Interviewer: The target is a YlbF family regulator from Bacillota: MKQSAHNLNQKIKDLEEVKQYLFYKKVIEEDAEIQKLLAKIKQTQDQMQEALKQKQMSNYQNLKKELAQYRFIFEKHPLLQNYLQYKKDVEQILQEVISVLTWE

The starting nanobody, numbered sequentially along its chain, is: QVQLVESGGGLVQAGGSLRLSCAASGSISSNNIMGWYRQAPGKQRELVATITSSDLIFYADSVKGRFTISRDNAKNTVYLQMNSLKPEDTAVYYCRHIEGNYRDYYDYWGQGTQVTVSS

A model of the two together, with the target as the first chain:
């Protein structure tokens, strides 16, 4: 069981689609603009939690609007969209492999 | 090392068209993303369009339907066809080339080409 799963995992990692996905994942991890945007999202979320604790509801609502703007920019970022497409392709391949392995 | 040279910028009237080119030279990896960014005076640089080595294409919403990115792999050149230009498209346009693999990451920028759209 462990040896067969290891062999399958090695064959999956050799697929061109997986190599592409891993490259685009690296691009996201290394891109300074995307990492700065993720940090702003986290910071805004932390500030919202603090505003809620202190019952600063006007500040909370303003921060909520800012968070929505940052998330919109992030979700529309072309480098993220590239990554998500390759991730989706790999997930579909893995689902097909799992389906074959559970067939008969 | 990869070197990028943009060309094709200039002055054009609103509603007009321009075609930008970015020629990449040097040692180029088969796994890459090429893209166009722009920076207007007093504004932050923004991504305009990307194309991957597998021809997956994405555009910023502000240019979708008006701009078309393409590439010629034999020439290692990426193009940006800009139609229905607006004064708001006035900026320095930069080519970006990202390449590598799961262990390595290399990020290159061109020097930029000016696009000016008069009203």
């Amino acid at each position: 069981m462990k040896q067969s799963a290891h062999n399958l995992n090695q064959k999956i990692k050799d697929l061109e689609e997986v190599k592409q996905y891993l490259f685009y994942k690296k691009v996201i991890e290394e891109d300074a603009e995307i990492q700065k945007l993720l940090a702003k999202i986290k910071q805004t979320q932390d500030q919202m939690q603090e505003a809620l604790k202190q019952k600063q509801m006007s500040n909370y609502q303003n921060l909520k609007k800012e968070l929505a703007q940052y998330r919109f920019i992030f979700e529309k970022h072309p480098l993220l969209q590239n990554y998500l497409q390759y991730k989706k392709d790999v997930e579909q391949i893995l689902q097909e492999v799992i389906s074959v392995l559970t067939w008969e | 090392q990869v070197q990028l040279v943009e060309s094709g910028g200039g002055l054009v009237q609103a509603g007009g068209s321009l075609r930008l080119s970015c020629a990449a030279s040097g040692s180029i990896s088969s796994n890459n993303i090429m893209g166009w960014y722009r920076q207007a005076p007093g504004k932050q640089r923004e991504l305009v369009a990307t194309i991957t080595s597998s021809d997956l294409i994405f555009y910023a919403d502000s240019v979708k339907g008006r701009f078309t990115i393409s590439r010629d792999n034999a020439k290692n050149t990426v193009y940006l066809q800009m139609n229905s230009l607006k004064p708001e498209d006035t900026a320095v346009y930069y080519c970006r080339h990202i390449e590598g693999n799961y262990r390595d990451y290399y990020d290159y920028w061109g020097q930029g080409t000016q696009v000016t759209v008069s009203s």

Designer: All structures and binding effects here are computed rather than measured, and may be mistaken.

Interviewer: What does Glu99Asp/Tyr105Asp do in the binder's CDR3?

Designer: It is predicted to be very damaging, and the model cannot place the binder reliably. Tyr105 lies against the target's Lys26, Val27 and Glu30, while Glu99 only grazes Phe23. Aspartate at 105 would replace a broad ring with a negative charge near Glu30, a plausible cause, though the edits aren't separated.

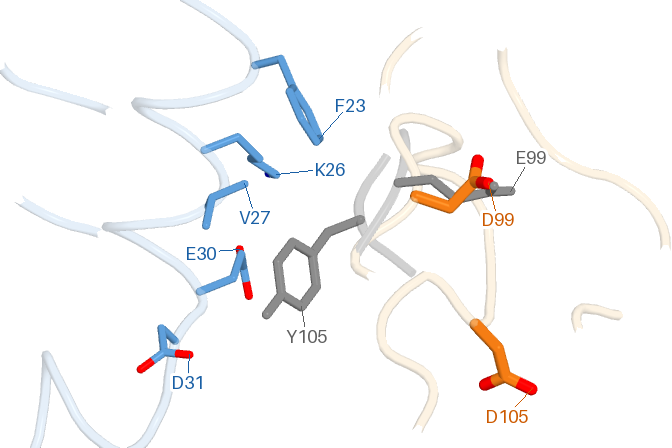
Tyr105Asp/Glu99Asp overlaid on the earlier pose near the target's Phe23, Lys26, Val27 and Glu30, with old side chains gray, new ones orange and target residues blue. Throughout, dashed lines are the polar contacts of just the one model drawn; only those that persist from model to model count as bonds in the text.

Interviewer: And Asn31Glu/Asn32Asp/Ser53Asn, across CDR1 and CDR2?

Designer: It ranks lower, with an uncertain binding position. Asn31 rests on the target's Phe23, and the other two make only glancing contact. Two new acids may be poorly suited to that aromatic surface.

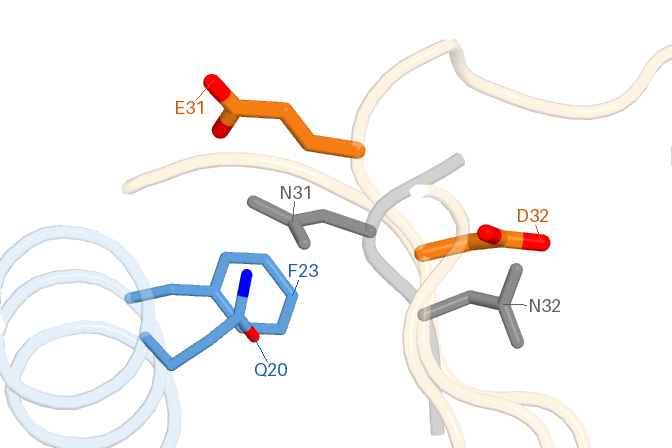
Asn31Glu/Asn32Asp beside the target's Gln20 and Phe23.

Interviewer: What about Thr52Asp/Ser54His in CDR2?

Designer: Predicted affinity increases, making this the best design so far. Asp52 keeps threonine's contact with the target's Tyr24 and hydrogen bond to Tyr86, and adds a hydrogen bond to Tyr24. Carboxylates are good partners for tyrosine hydroxyls. His54 lies against the target's Gln20 and hydrogen-bonds to it, where serine hardly reached. Either edit could supply the gain, which comes despite the binder's Phe58 losing Gln81 and Asn82.

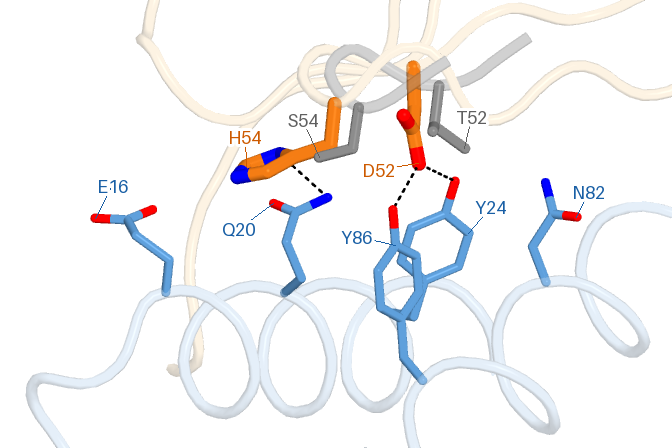
Thr52Asp/Ser54His with the target's Gln20, Tyr24 and Tyr86.

Interviewer: With those carried forward, how does Ile98Phe/Gly100Ala fare?

Designer: It comes out far behind in the prediction, without a dependable pose. Ile98 sits on the target's Phe23, which Gly100 just brushes. The larger ring might not fit, or alanine might restrict a loop that needs glycine's flexibility.

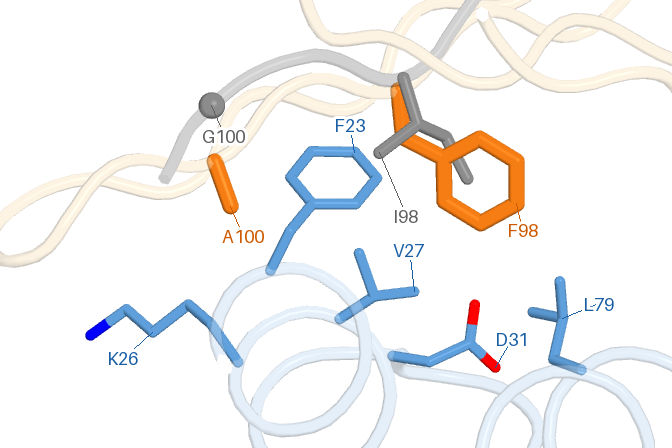
Ile98Phe/Gly100Ala near the target's Phe23, Val27 and Leu79.

Interviewer: What happens with Ile33His/Tyr102His?

Designer: The variant is less likely to bind, by the model. In CDR1, Ile33 contacts the target's Phe23 and Tyr24. Histidine forms hydrogen bonds to Tyr24 and Asn82 and reaches Leu79, but loses Phe23, as does the binder's Asn31. His102 keeps tyrosine's contact with the target's Leu22. I infer that the new polar bonds don't repay the lost cover on Phe23.

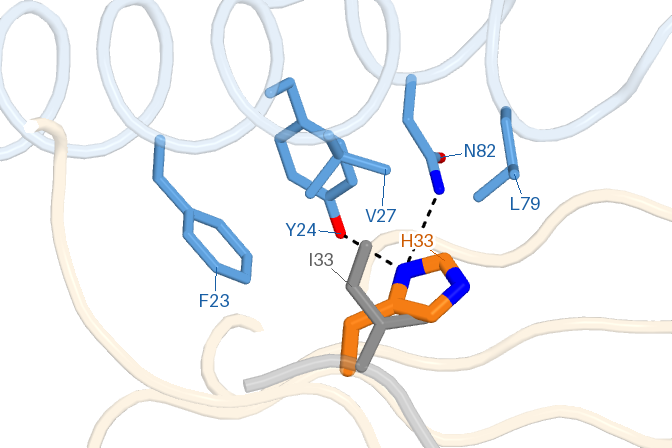
Ile33His among the target's Phe23, Tyr24, Leu79 and Asn82.

Interviewer: And Phe58Met/Glu99Gln?

Designer: It is predicted to be tolerated, ranking about level, and isn't kept. In CDR2, flexible Met58 retains the target's Pro78 and adds Gln81. Gln99 skims Phe23 much as glutamate does. The target's Gln20 trades its hydrogen bond with the binder's His54 for one with Asn31, and the binder's Leu47 reaches Leu79.

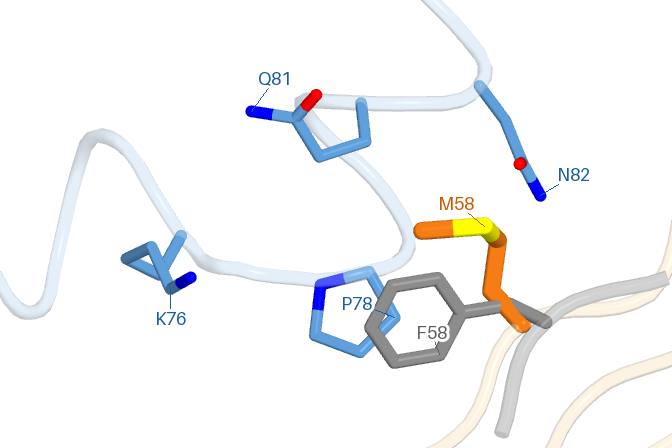
Phe58Met beside the target's Pro78 and Gln81.

Interviewer: Where does Asn32Thr/Ile33Ala/Asp52Ser land?

Designer: Far lower in the predicted ranking, with no trustworthy placement. Asn32 hardly engages the target, but alanine would remove much of Ile33's cover on the target's Phe23 and Tyr24. Serine would also struggle to replace Asp52's bonds to both Tyr24 and Tyr86.

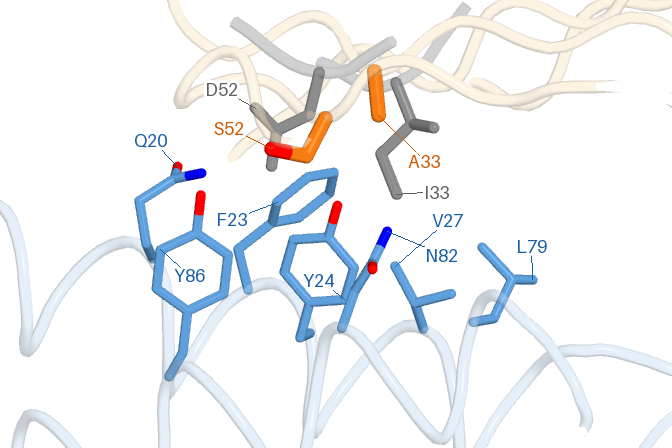
Asp52Ser/Ile33Ala overlaid on the earlier pose near the target's Phe23, Tyr24 and Tyr86.

Interviewer: What does Gly100Ser/Tyr105Lys do?

Designer: Predicted affinity decreases sharply, and the pose is unresolved. Lysine could in principle pair with the target's Glu30, but it would also approach Lys26 and give up the ring over Val27. Losing the binder's glycine may contribute too.

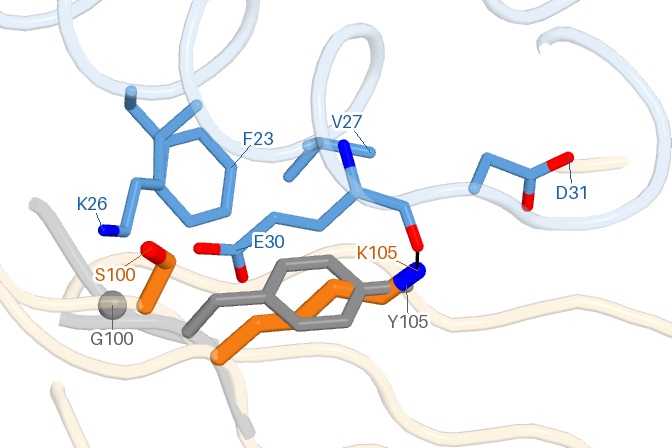
Gly100Ser/Tyr105Lys near the target's Phe23, Lys26, Val27 and Glu30.

Interviewer: How about Leu56Lys/Gly100Pro?

Designer: This is predicted to be very damaging, and no convincing complex emerges. Leu56 in CDR2 lies against the target's Asn82 and Tyr86, where lysine would bring a charge with no obvious partner. Proline could separately distort CDR3.

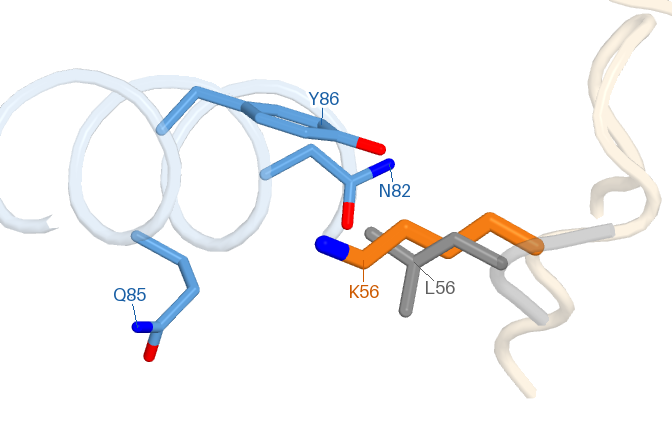
Leu56Lys beside the target's Asn82, Gln85 and Tyr86.

Interviewer: And Asp52Glu/Gly100Asp?

Designer: It is much less likely to bind, by the model, which finds no reliable arrangement. Glutamate keeps Asp52's charge, but its extra carbon may overshoot the target's Tyr24 and Tyr86 hydroxyls. Since the binder's Gly100 changes too, length alone can't be blamed.

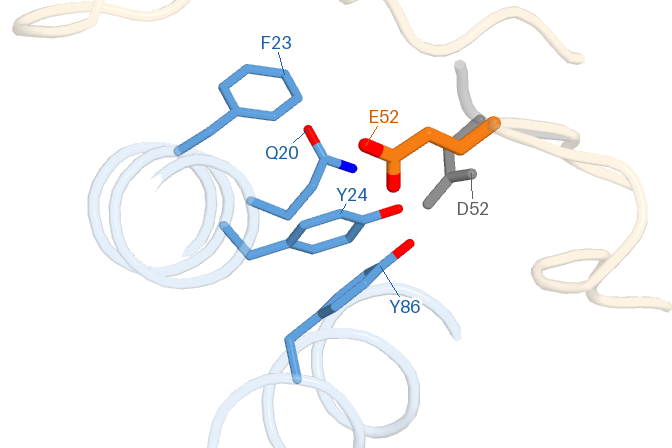
Asp52Glu overlaid on the earlier pose near the target's Tyr24 and Tyr86.

Interviewer: What comes of Ile33Val/Arg96Asn?

Designer: It ranks far lower, and its position is uncertain. Arg96 in CDR3 forms a salt bridge with the target's Asp31, which short, neutral asparagine cannot reproduce. Valine also trims the side chain resting on the target's Phe23 and Tyr24.

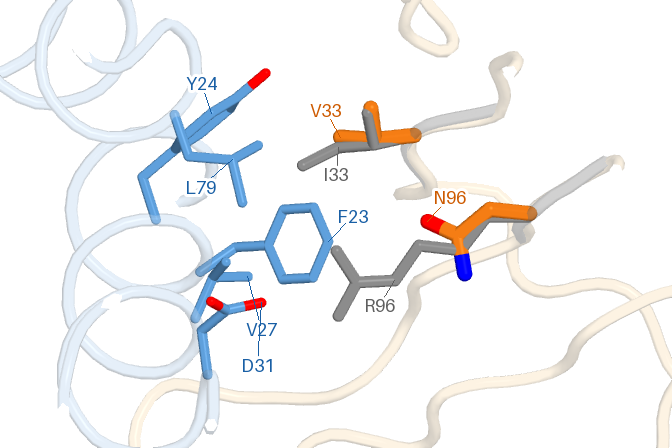
Ile33Val/Arg96Asn overlaid on the earlier pose near the target's Phe23, Tyr24 and Asp31.

Interviewer: What about Phe58Tyr/Asn101Gln/Tyr105Lys?

Designer: It comes out far behind in the prediction, with no settled pose. Phe58 touches the target's Pro78, and Asn101 only skirts Leu22, Phe23 and Lys26. Both edits are chemically mild, so I suspect the loss of the binder's Tyr105 ring again.

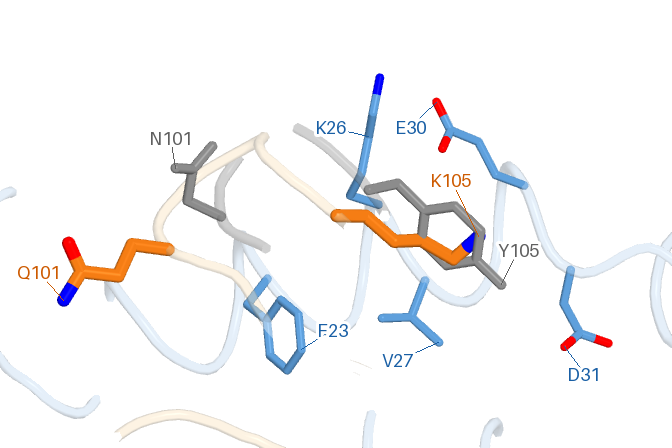
Tyr105Lys/Asn101Gln near the target's Phe23, Lys26, Val27 and Glu30.

Interviewer: And Asn31Asp/Phe58Ile/Gly100Ala?

Designer: Predicted affinity decreases greatly. The binder's Asp31 keeps the target's Phe23 but sits near Glu16, where like charges may repel. Ile58 preserves the Pro78 contact. Ala100 now presses on the target's Phe23 and Lys26 while the binder's Ile98 loses Phe23, suggesting that even a methyl group can shift this loop.

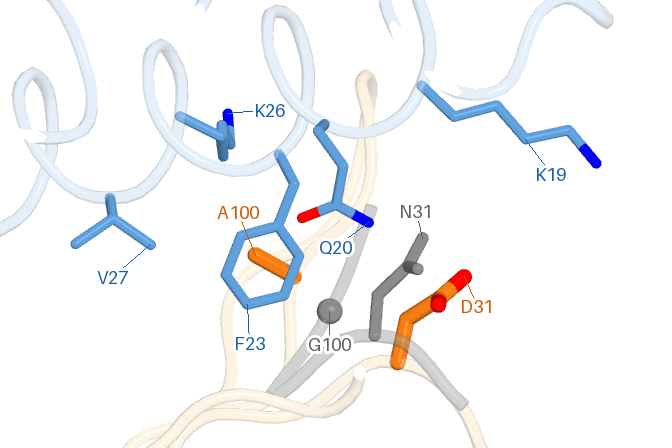
Asn31Asp/Gly100Ala near the target's Gln20, Phe23 and Lys26.

Interviewer: How does His54Ser/Tyr105Pro do?

Designer: It is predicted to be very damaging, with no credible docking. Serine would give up His54's hold on the target's Gln20. Proline removes the ring spanning the target's Lys26, Val27 and Glu30, and constrains the backbone.

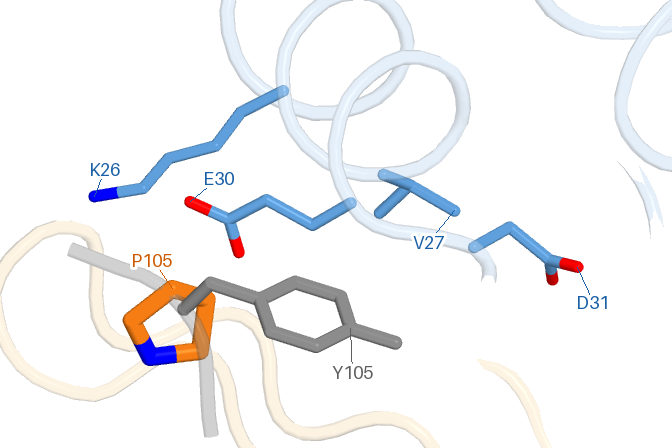
Tyr105Pro near the target's Lys26, Val27 and Glu30.

Interviewer: What does Asn31Leu/Phe58Met/Glu99Gln give?

Designer: It is predicted to be advantageous and becomes the best design so far. Leu31 extends asparagine's contact with the target's Phe23 to Lys19 and Gln20. Met58 again adds Gln81 to Pro78, and Gln99 stays peripheral. Those two edits together were neutral, so leucine makes the difference here, probably by covering more nonpolar surface.

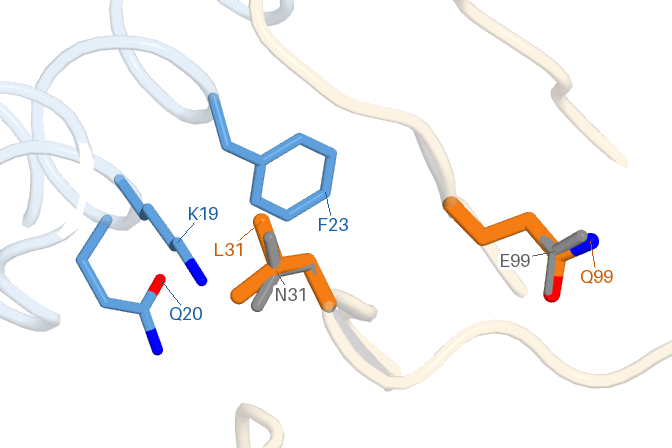
Asn31Leu/Glu99Gln near the target's Lys19, Gln20 and Phe23.

Interviewer: From that design, what about Ile33Met/His54Tyr/Asp104Glu?

Designer: It ranks far lower. Ile33 now contacts the target's Phe23, Tyr24, Val27 and Leu79, and methionine keeps only Tyr24 and Leu79. Tyr54 still lies against the target's Gln20 but lacks histidine's hydrogen bonds to it and Glu16. Glu104 stays marginal near Lys26. These losses seem to outweigh a new bond from the binder's Thr50 to Asn82.

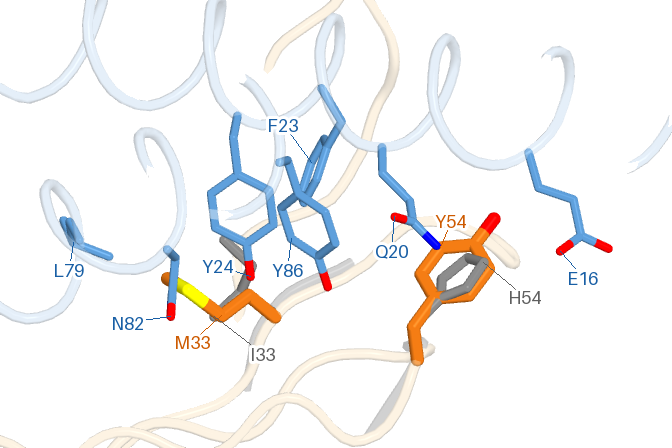
Ile33Met/His54Tyr with the target's Glu16, Gln20, Phe23, Tyr24 and Leu79.

Interviewer: And Ser53Ala/Arg96Val/Asp104Glu?

Designer: The variant is much less likely to bind, by the model. Val96 makes no lasting contact, so the salt bridge to the target's Asp31 disappears. Ala53 loses only a faint touch on the target's Gln20, and Glu104 still grazes Lys26. The missing charge pair is the likeliest explanation.

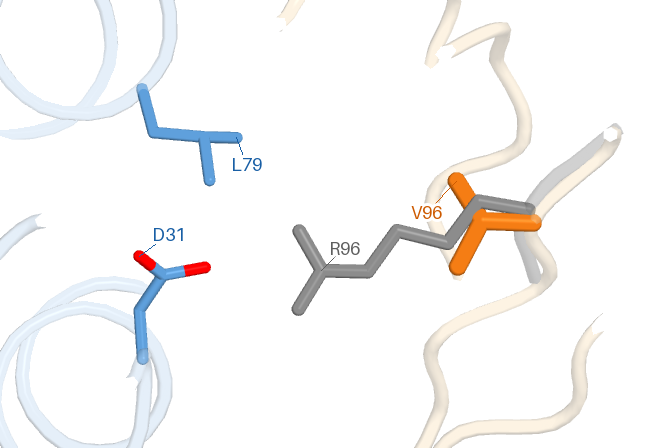
Arg96Val near the target's Asp31 and Leu79.

Interviewer: How does Leu31Asn/Ile57His fare?

Designer: It comes out ahead in the prediction and is now the best design so far. Asn31 gives up the target's Lys19, keeps Phe23 and hydrogen-bonds to Gln20, while His54 loses its bond there. In CDR2, His57 brushes the target's Asn82, where isoleucine had no steady contact. The binder's Thr50 gains Pro78, and Leu56 gains Gln85.

Only His57 distinguishes this from the neutral Phe58Met/Glu99Gln variant, so that comparison credits the histidine. Its own contact explains little, and it may act by adjusting the loop.

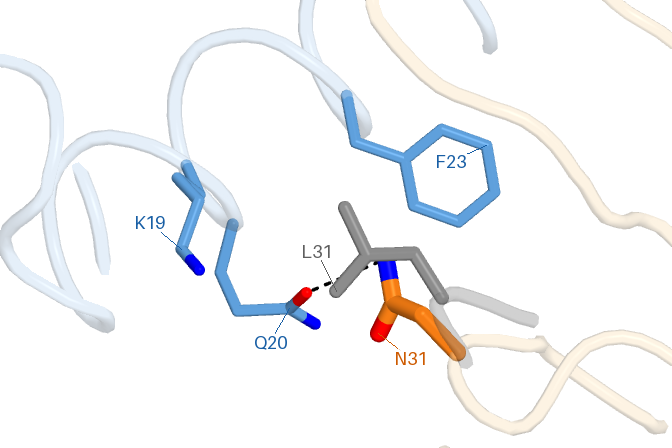
Leu31Asn beside the target's Lys19, Gln20 and Phe23.

Interviewer: With that carried forward, what does Ile98Tyr/Tyr102Phe do?

Designer: Predicted affinity decreases. Tyr98 keeps the target's Val27 but trades Phe23 for Leu79, and the binder's Leu56 loses Gln85. Phe102 contacts the target's Leu22 as tyrosine does. Uncovering Phe23 again looks costly.

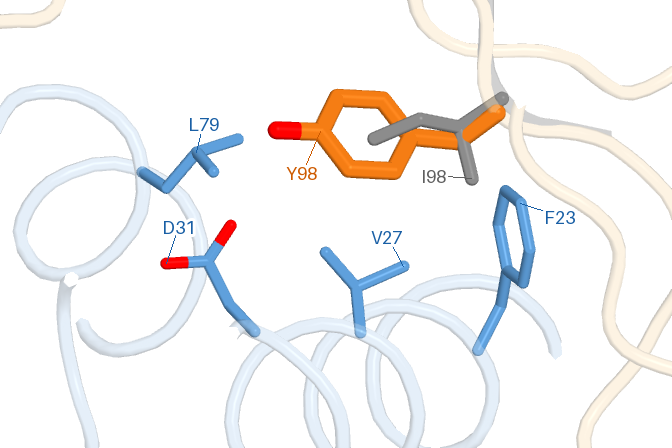
Ile98Tyr among the target's Phe23, Val27 and Leu79.

Interviewer: Which design is best overall?

Designer: The one carrying Thr52Asp/Ser54His/Ile57His/Phe58Met/Glu99Gln, with Asn31 restored. It ranks far higher than the start, though its predicted interface is only moderately confident.

Its sequence is: QVQLVESGGGLVQAGGSLRLSCAASGSISSNNIMGWYRQAPGKQRELVATIDSHDLHMYADSVKGRFTISRDNAKNTVYLQMNSLKPEDTAVYYCRHIQGNYRDYYDYWGQGTQVTVSS

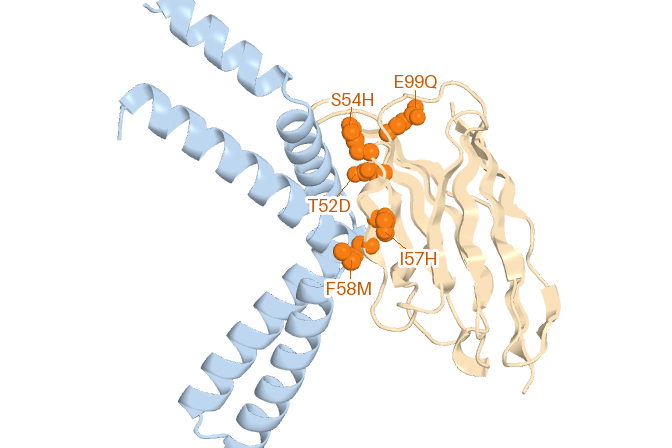
The final complex, with the target pale blue, the binder pale orange and side chains that differ from the start as orange spheres.

Interviewer: What does this target want from a binder?

Designer: The predictions favor nonpolar cover on the target's Phe23, Tyr24 and Val27, supplied by the binder's branched Ile33 and Ile98. They also favor Tyr105 across the target's Lys26, Val27 and Glu30, with a ring at binder position 102 against Leu22. The binder's Leu47, Thr50, Leu56 and Met58 cover the target's stretch from His77 to Tyr86.

Around this, they favor well-placed polar partners: the binder's Asp52 for the target's Tyr24 and Tyr86, His54 for Glu16 and Gln20, and Arg96 for Asp31. In the final model, the binder's framework Arg45 also pairs with Glu33. Binder position 31 accepts asparagine or leucine, and histidine is favored at 57.

They argue against acids at binder position 31, aromatic rings at 98, and replacing Ile33, Arg96, Gly100 or Tyr105. Those warnings come from combined edits, so each is an inference. Above all, they favor keeping the target's Phe23 covered, even when an alternative offers new hydrogen bonds.